A nanobody against a bacterial oxidized purine nucleoside triphosphate hydrolase

A leucine stands between two glycines in a loop of this bacterial oxidized purine nucleoside triphosphate hydrolase, a greasy side chain flanked by residues that have none. Around it, loops and strands mix aromatic rings with acidic and basic groups. Every structure and outcome described here came from computer prediction, and none was tested by experiment.

The target sequence: MKIDWERWVPKDRAVLTFIRCAGRLLLIVKKRGLGQGKVNAPGGRIEASETPEQAAVRETREEVGLTPAGLRAAGCLDFAFADGYSLSCRVFTADGFSGVLTETDEAAPFWCAETDIPYDRMWADDRLWIPLMLDGKGFEGRFIFDGDRMLWHRLTITRQ

The starting nanobody, numbered sequentially along its chain: QVQLQESGGGLVQAGGSLRLSCAASGSISSNYATGWYRQAPGKEREFVAGISRSGKTNYADSVKGRFTISRDNDTVYLQMNSLKPEDTAVYYCAAGYSYHRFDDDQSEYWGQGTQVTVSS

Predicted structure:
Amino acid sequence: MKIDWERWVPKDRAVLTFIRCAGRLLLIVKKRGLGQGKVNAPGGRIEASETPEQAAVRETREEVGLTPAGLRAAGCLDFAFADGYSLSCRVFTADGFSGVLTETDEAAPFWCAETDIPYDRMWADDRLWIPLMLDGKGFEGRFIFDGDRMLWHRLTITRQ
Amino acid sequence: QVQLQESGGGLVQAGGSLRLSCAASGSISSNYATGWYRQAPGKEREFVAGISRSGKTNYADSVKGRFTISRDNDTVYLQMNSLKPEDTAVYYCAAGYSYHRFDDDQSEYWGQGTQVTVSS
């Protein structure tokens, strides 16, 4: 699979939001389907009328019942999939929140120590960039996947 | 376009076994994640088992250890052992799962279903 990243246009745009509180991250476990047991952060697609920040707030409310506070842009991740799908994701951190943590039929939220992130249950790219995010560095990543198997990556630190 | 045809359903005693087959048109095994869903009367359709394009399998907790999904070319199988009355349902073959980072349960193609009835 060969991609001209200079001319690449994603089919969708999405957000991921990592709420950080007292040395912990808020993560979710997928409860159903082929990806059952997969760990992720709250996130989802940006709607046509939203800014990325607005989408981060909306998706976090929908998935875990919390409103994130103190959003900061951390990086950008570009995903190309072998089946032809593609996605560009903005990554945010949040240093606070309000609301009541809520489990849904699709996902179970949990607080995870930043020193004990379950990378083996997460998408394969996460172990490459989450440490940069936690260290306050900016990053841009490009990835090629076949299903959840990473075929290729390039990661650039954009701010030390 | 993918067309899916299930077979192998029927009536079986509790504790027995059945093997469901799903024949697909096209190159299903090389292009799509595939799987099995079931729907009992008055219930929502629920995931049973799936097999990814690369061969990774996953199972609903209620069938784990009793059911095995497998694939041979463009045929997907569900071996169902130690069947219980609770397994009584119409079983559907599904393909074209979105297996991306945010899309995980949407199937584009569905079979017509095959009835499995487990008597006590």
């Amino acid at each position: 699979m060969k991609i001209d990243w200079e001319r690449w246009v994603p089919k969708d745009r999405a957000v991921l939001t990592f709420i950080r509180c007292a040395g912990r991250l808020l993560l979710i476990v997928k409860k159903r389907g082929l990806g059952q047991g997969k760990v992720n952060a709250p996130g989802g697609r940006i709607e046509a009328s939203e800014t990325p920040e607005q989408a981060a707030v909306r998706e976090t409310r929908e998935e875990v019942g919390l409103t994130p506070a103190g959003l900061r842009a951390a990086g950008c991740l570009d995903f190309a999939f072998a089946d032809g799908y593609s996605l560009s994701c903005r990554v945010f951190t949040a240093d606070g929140f309000s609301g009541v943590l809520t489990e849904t039929d699709e996902a179970a939220p949990f607080w995870c120590a930043e020193t004990d992130i379950p990378y083996d249950r997460m998408w394969a790219d996460d172990r490459l960039w989450i440490p940069l995010m936690l260290d306050g560095k900016g990053f841009e990543g490009r990835f090629i996947f076949d299903g959840d198997r990473m075929l290729w990556h390039r990661l650039t630190i954009t701010r030390q | 376009q993918v067309q899916l045809q299930e077979s192998g359903g029927g009536l079986v005693q509790a504790g027995g076994s059945l093997r469901l087959s799903c024949a697909a048109s096209g190159s299903i095994s090389s292009n799509y994640a595939t799987g099995w869903y079931r729907q009992a009367p008055g219930k929502e359709r629920e995931f049973v088992a799936g097999i990814s394009r690369s061969g990774k399998t996953n199972y609903a907790d209620s069938v784990k250890g009793r059911f095995t999904i497998s694939r041979d070319n463009d045929t997907v199988y569900l071996q169902m052992n130690s069947l219980k009355p609770e397994d009584t349902a119409v079983y559907y073959c599904a393909a074209g799962y979105s297996y991306h980072r945010f899309d995980d349960d949407q199937s584009e193609y569905w079979g017509q279903g095959t009835q499995v009835t487990v008597s006590s």

The starting design could not be placed on the target with confidence. Each step altered the best design so far, called the parent.

The first step combined R53→S in CDR2 with Q106→E in CDR3 and brought a large predicted gain. The nanobody now settled into a defined position, with its S53 hydrogen-bonded to both the side chain and the backbone of target D148. A short hydroxyl group can serve a carboxylate while letting two backbones lie close together. Binder E106 found no lasting partner. Both replacements were carried forward.

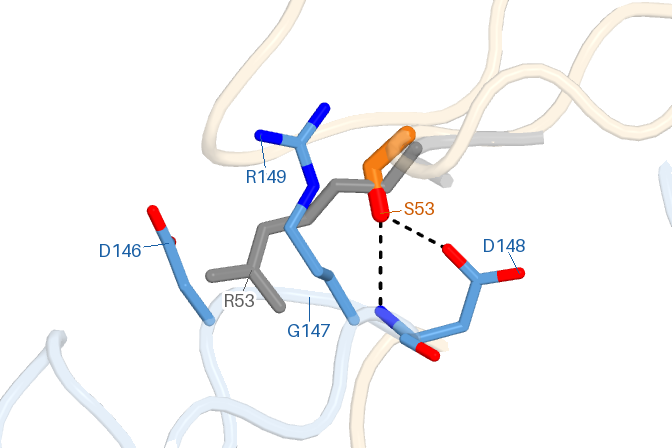
R53→S near target D146, G147, D148 and R149, with the old binder laid onto the new pose, the old side chain gray, the new one orange and target residues blue. Dashes in these pictures mark polar contacts in a single prediction; the text goes by what most predictions agree on, which may be fewer bonds.

Reversing one of them, S53→R, produced a large predicted loss. The arginine formed a salt bridge with target D146, but the hydrogen bonds to D148 disappeared, and binder S54 no longer rested against target D148 and R149. Since the binder's E106 was still present, this pointed to serine as essential to the earlier gain. Close fit apparently mattered more than complementary charge.

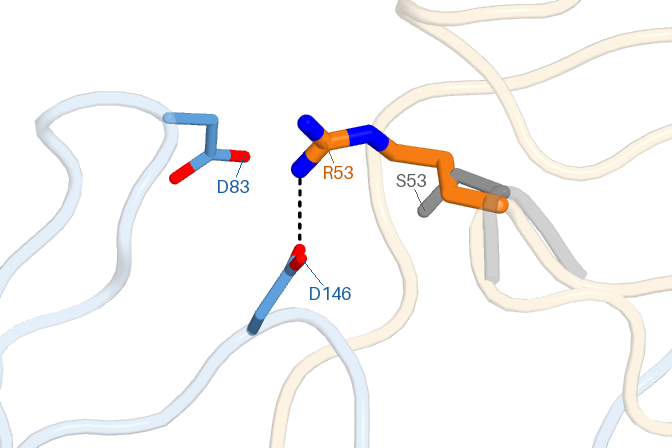
S53→R near target D83 and D146, with the old binder laid onto the new pose.

S52→I in CDR2 with H100→L in CDR3 gave a predicted loss. Binder S52 had hydrogen-bonded to target D148, while H100 had bonded to target D83 and lain against F81 and Y85. Neither hydrocarbon side chain could keep those bonds. Both touched target L34 as the nanobody shifted, and binder A33 and Y37 lost their hold on that leucine. The cost could not be assigned to either replacement alone.

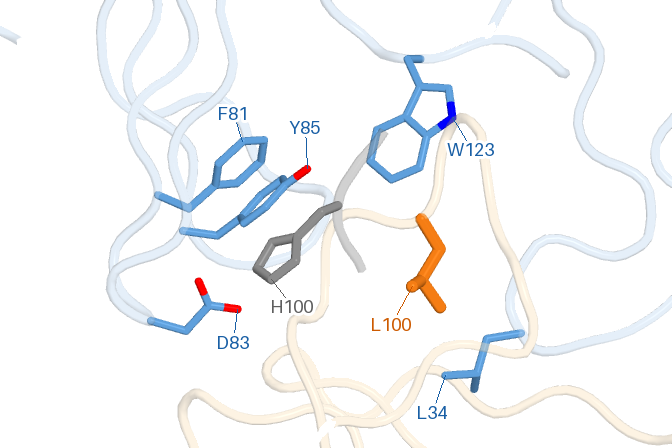
H100→L with target L34, F81, D83, Y85 and W123.

Next came S54→V, R101→K and D103→R, and a large predicted loss that left no reliable binding position. In the parent, S54 had hydrogen-bonded to target D148. R101 of CDR3 had formed salt bridges with target D125 and D126, bonded to N40 and lain against F79 and W123, while binder D103 had paired with target R45. Valine lacks a hydroxyl, lysine lacks arginine's flat array of donors, and R103 would face a like charge. Any of these could have been responsible.

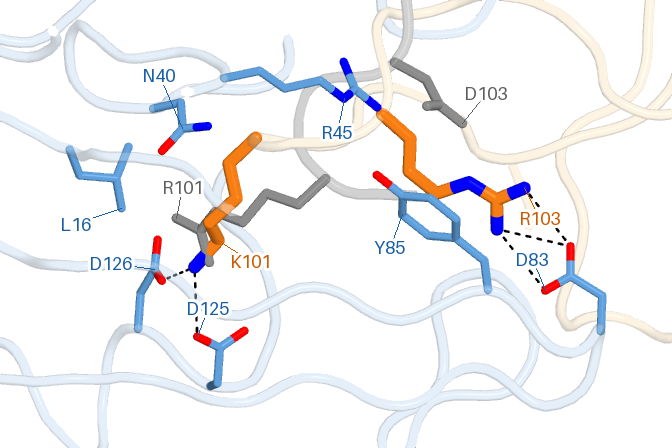
R101→K and D103→R with target N40, R45, D125 and D126.

With S30→H and G35→W in CDR1 and F102→Y in CDR3, the predicted loss was again large, and the placement became uncertain. Binder S30 had only grazed target D146, and binder G35 target L34, so bulky rings may have lacked room. F102 had been enclosed by target A14, L16, G43, G44, L87 and C89, a largely nonpolar setting with little to offer a hydroxyl. The effects could not be separated.

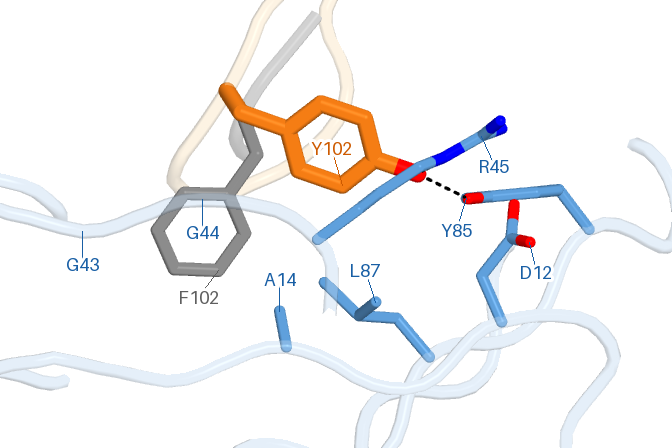
F102→Y with target A14, G43, G44 and L87.

The CDR3 pair G96→K and H100→V led to a predicted loss. Where glycine had lightly met target L34, lysine brought a positive charge close to target K30. Valine gave up the histidine's contacts with target F81, D83 and Y85 and only brushed W123. Binder Y97 picked up a bond to D83, but binder S52 lost its bond to D148. Repulsion and poorer fit may both have contributed.

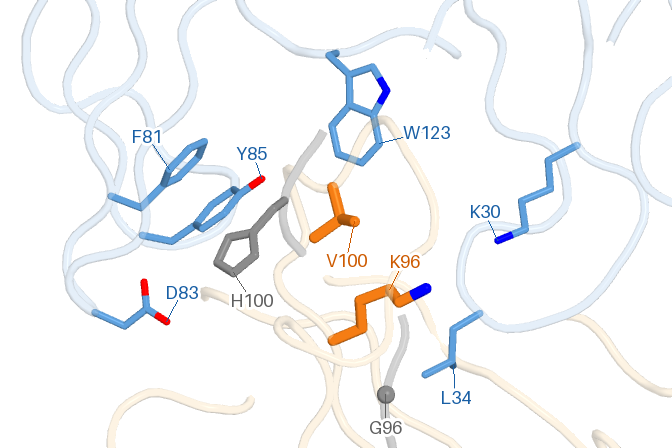
H100→V and G96→K with target K30, L34, F81, D83 and Y85.

S52→R alone left the prediction essentially unchanged. The serine's hydrogen bond to target D148 became a salt bridge with some packing, but the arginine also approached target K38. Attraction and repulsion may have cancelled, and the parent was kept.

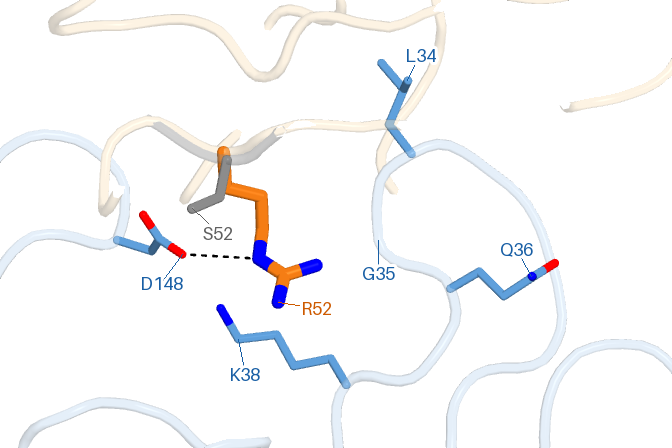
S52→R with target K38 and D148.

A step joining T34→K in CDR1 with R101→S ended in a large predicted loss, without a dependable model of the complex. Binder T34 had made only glancing contact with target L34. Serine at 101 had neither the reach nor the charge to pair with target D125 and D126, which made it the likelier cause, although the new lysine could not be excluded.

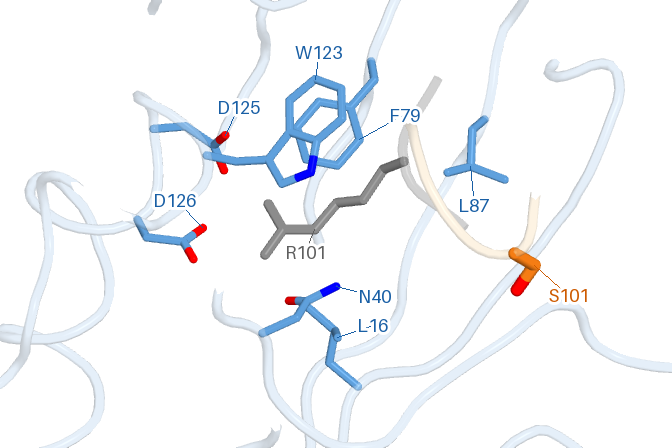
R101→S with target N40, W123, D125 and D126, the variant laid onto the earlier design's pose.

S52→G, made by itself, caused a large predicted loss. Removing the side chain removed its hydrogen bond to target D148, and the nanobody no longer docked convincingly. Serine and arginine could both donate to that carboxylate, whereas glycine and isoleucine could not, suggesting that the position needed a donor. Glycine may also have loosened the loop.

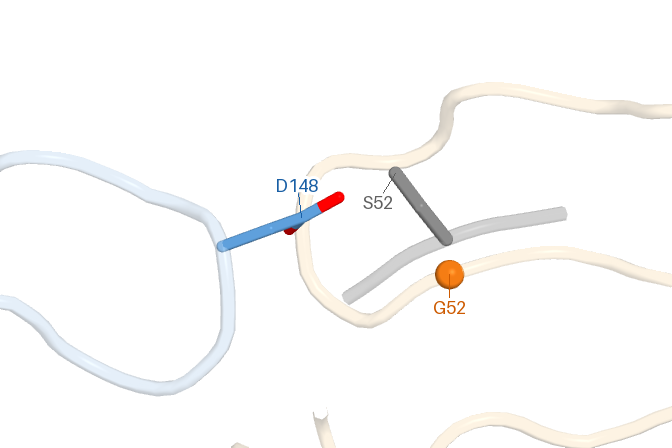
S52→G beside target D148.

Y99→R and H100→S, neighbors in CDR3, together yielded a large predicted gain. The tyrosine had merely skimmed the target. Arginine lay along target F81 and Y85 and formed a salt bridge with D83, taking over the histidine's partners, while the smaller S100 still touched F81. Binder N31 gained a bond to D83, and R101 gained contact with target L16. Arginine suits aromatic rings edged by an acid, and serine may have made room for it, but neither was tested alone. This design became the parent.

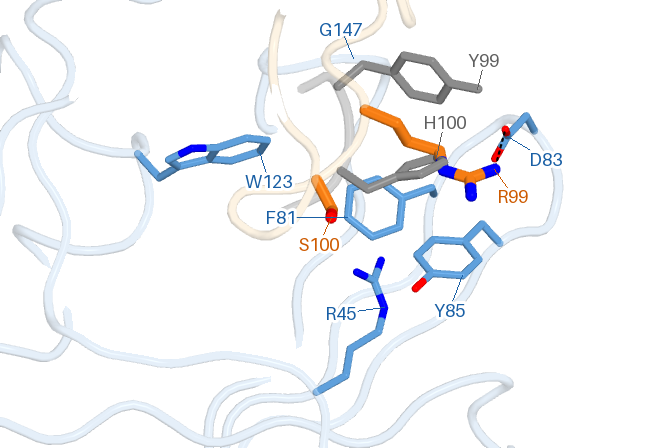
H100→S and Y99→R with target R45, F81, D83 and Y85.

The combination of G50→L in CDR2 and R101→W met with a large predicted loss and no trustworthy placement. Binder G50 had been just within reach of target L34. Tryptophan offered a broad surface for target L16 and W123, but no charge for D125 and D126. Every replacement of R101 had now accompanied a large loss, though always alongside other changes.

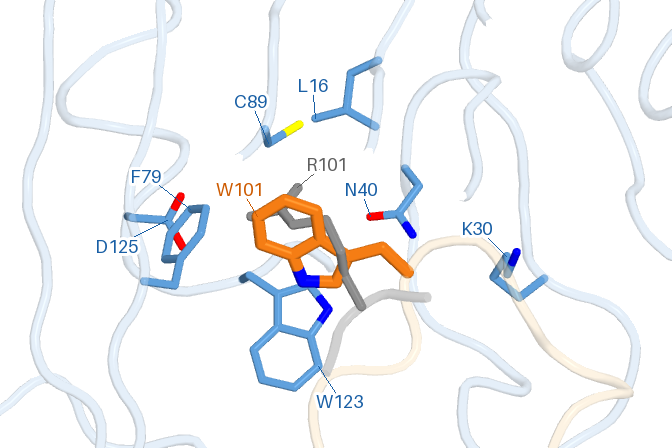
R101→W with target L16, N40, W123 and D125.

F102→Y was then tried in isolation, and the result was a large predicted loss. Tyrosine kept contact with target A14, G44 and L87 but lost L16 and G43. The whole nanobody shifted, parting its S30 from target D146 and loosening its S54 from D148 and R149. The pocket seemed unable to take one added hydroxyl without disturbing distant contacts.

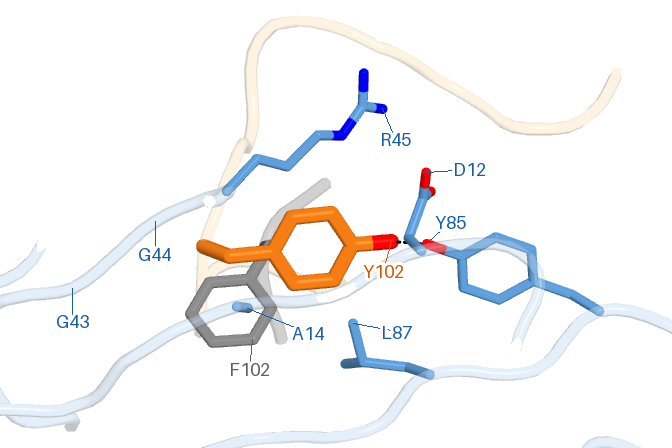
F102→Y with target A14, G43, G44 and L87.

For N31→K, G35→V and G96→K, the model returned a large predicted loss and could not settle on a binding position. Binder N31 had hydrogen-bonded to target D83, and both glycines had lain at the edge of target L34. Larger side chains may have crowded the leucine, and K96 had previously come near target K30. No single cause could be identified.

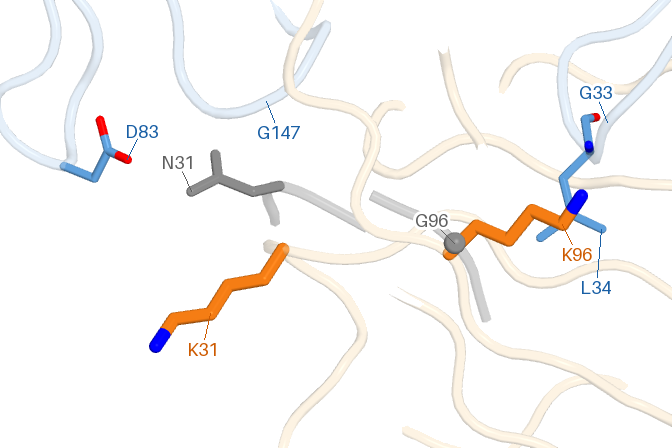
N31→K and G96→K with target G33, L34, D83 and G147, the variant laid onto the earlier design's pose.

A33→I in CDR1 earned a predicted gain. Both side chains touched target L34, and the larger, branched isoleucine probably covered it more fully. No new partner appeared, and binder K56 lost a bond to the backbone of target M122, so better packing remained an inference. The isoleucine was carried forward.

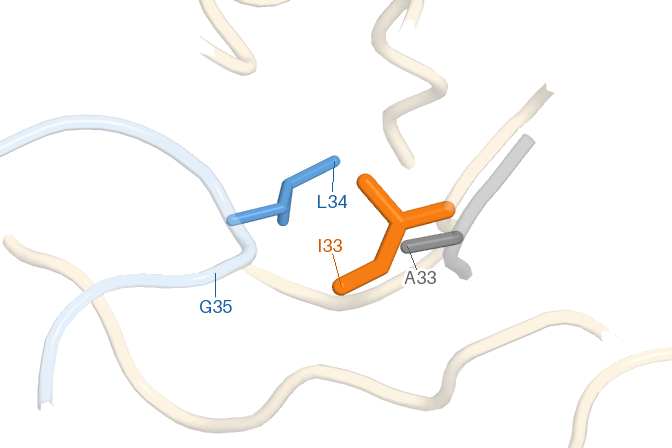
A33→I with target L34 and G35.

N31→I with K56→F in CDR2 made no appreciable predicted difference. The lysine had bonded to the backbone of target D120, whereas phenylalanine lay against target G37, K38 and R121. A ring can rest well on a glycine and on the hydrocarbon stems of basic residues. Isoleucine, however, lost the asparagine's bond to target D83 and found nothing in its place. The effects may have offset each other, and the parent stayed.

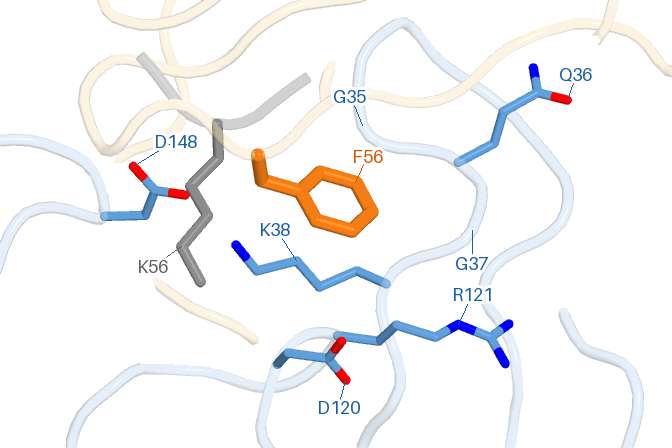
K56→F with target G37, K38, D120 and R121.

K56→F returned alongside R99→K and S107→A in CDR3, and this time there was a predicted gain. The ring again exchanged the D120 bond for contact with target G37, K38 and R121. Alanine settled against target L34, which serine had hardly reached, and binder S53 added bonds to the backbone of target D146 and D148. Lysine surrendered the arginine's salt bridge to target D83 and its contacts with F81 and Y85, so these were evidently dispensable here. New nonpolar packing may have outweighed them, though no replacement could be credited alone. All three were kept.

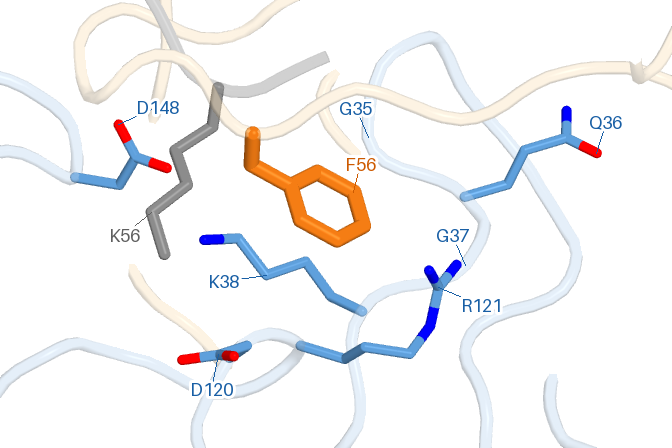
K56→F with target Q36, G37, K38, D120 and R121.

G50→M, S52→T and Y97→S together left the predicted standing about level. Methionine reached target G35, where glycine had only grazed L34, and threonine preserved the hydrogen bond to target D148, again consistent with the need for a donor. Serine at 97, in CDR3, lost the tyrosine's bond and packing with target D83. Gains and losses may have balanced, and the parent was retained.

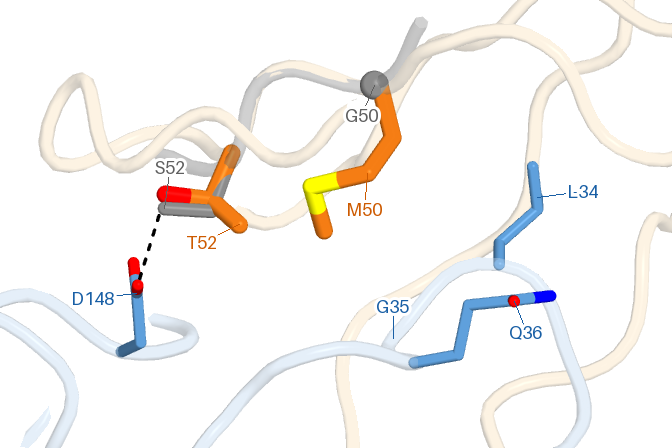
G50→M and S52→T with target L34, G35, Q36 and D148.

The best design overall was therefore that parent, carrying A33→I, R53→S, K56→F, Y99→K, H100→S, Q106→E and S107→A. It showed a large predicted gain over the start and a confidently modelled interface.

Its sequence: QVQLQESGGGLVQAGGSLRLSCAASGSISSNYITGWYRQAPGKEREFVAGISSSGFTNYADSVKGRFTISRDNDTVYLQMNSLKPEDTAVYYCAAGYSKSRFDDDEAEYWGQGTQVTVSS

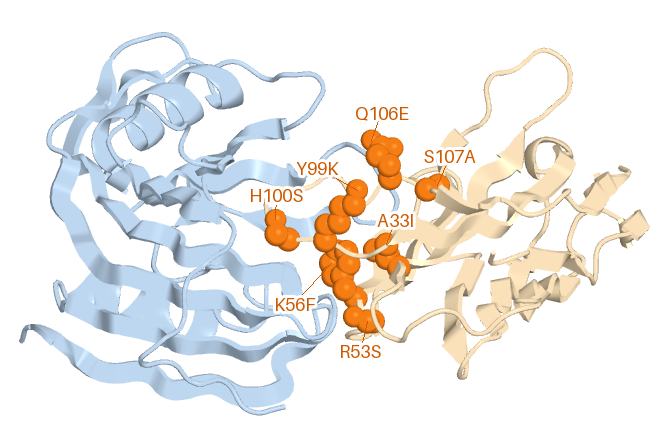
The whole final complex, with the target pale blue, the binder pale orange and the side chains that differ from the start as orange spheres.

The predictions favored a binder anchored by CDR3, with F102 in the nonpolar pocket of target A14, L16, G43, G44 and L87, R101 reaching target N40, D125 and D126, and D103 paired with target R45. The support was most direct for phenylalanine, since the other two were changed only in combinations. In CDR2 they favored hydrogen-bond donors around target D148, with serine at 53 and 54 and some latitude in size at 52. Target L34 was best served by nonpolar surface from binder I33, A107 and the framework residues Y37 and F47. Binder F56 fitted beside target G37, K38 and R121, and Y97 supplied a bond to target D83.

The predictions argued against a hydroxyl on the binder's ring at 102, arginine at 53 and glycine at 52. Less directly, they discouraged replacing R101, enlarging the binder's G35 or putting lysine at 96 near target K30. A new salt bridge was not enough by itself: at this site, charge appeared to help only where the side chain also fitted.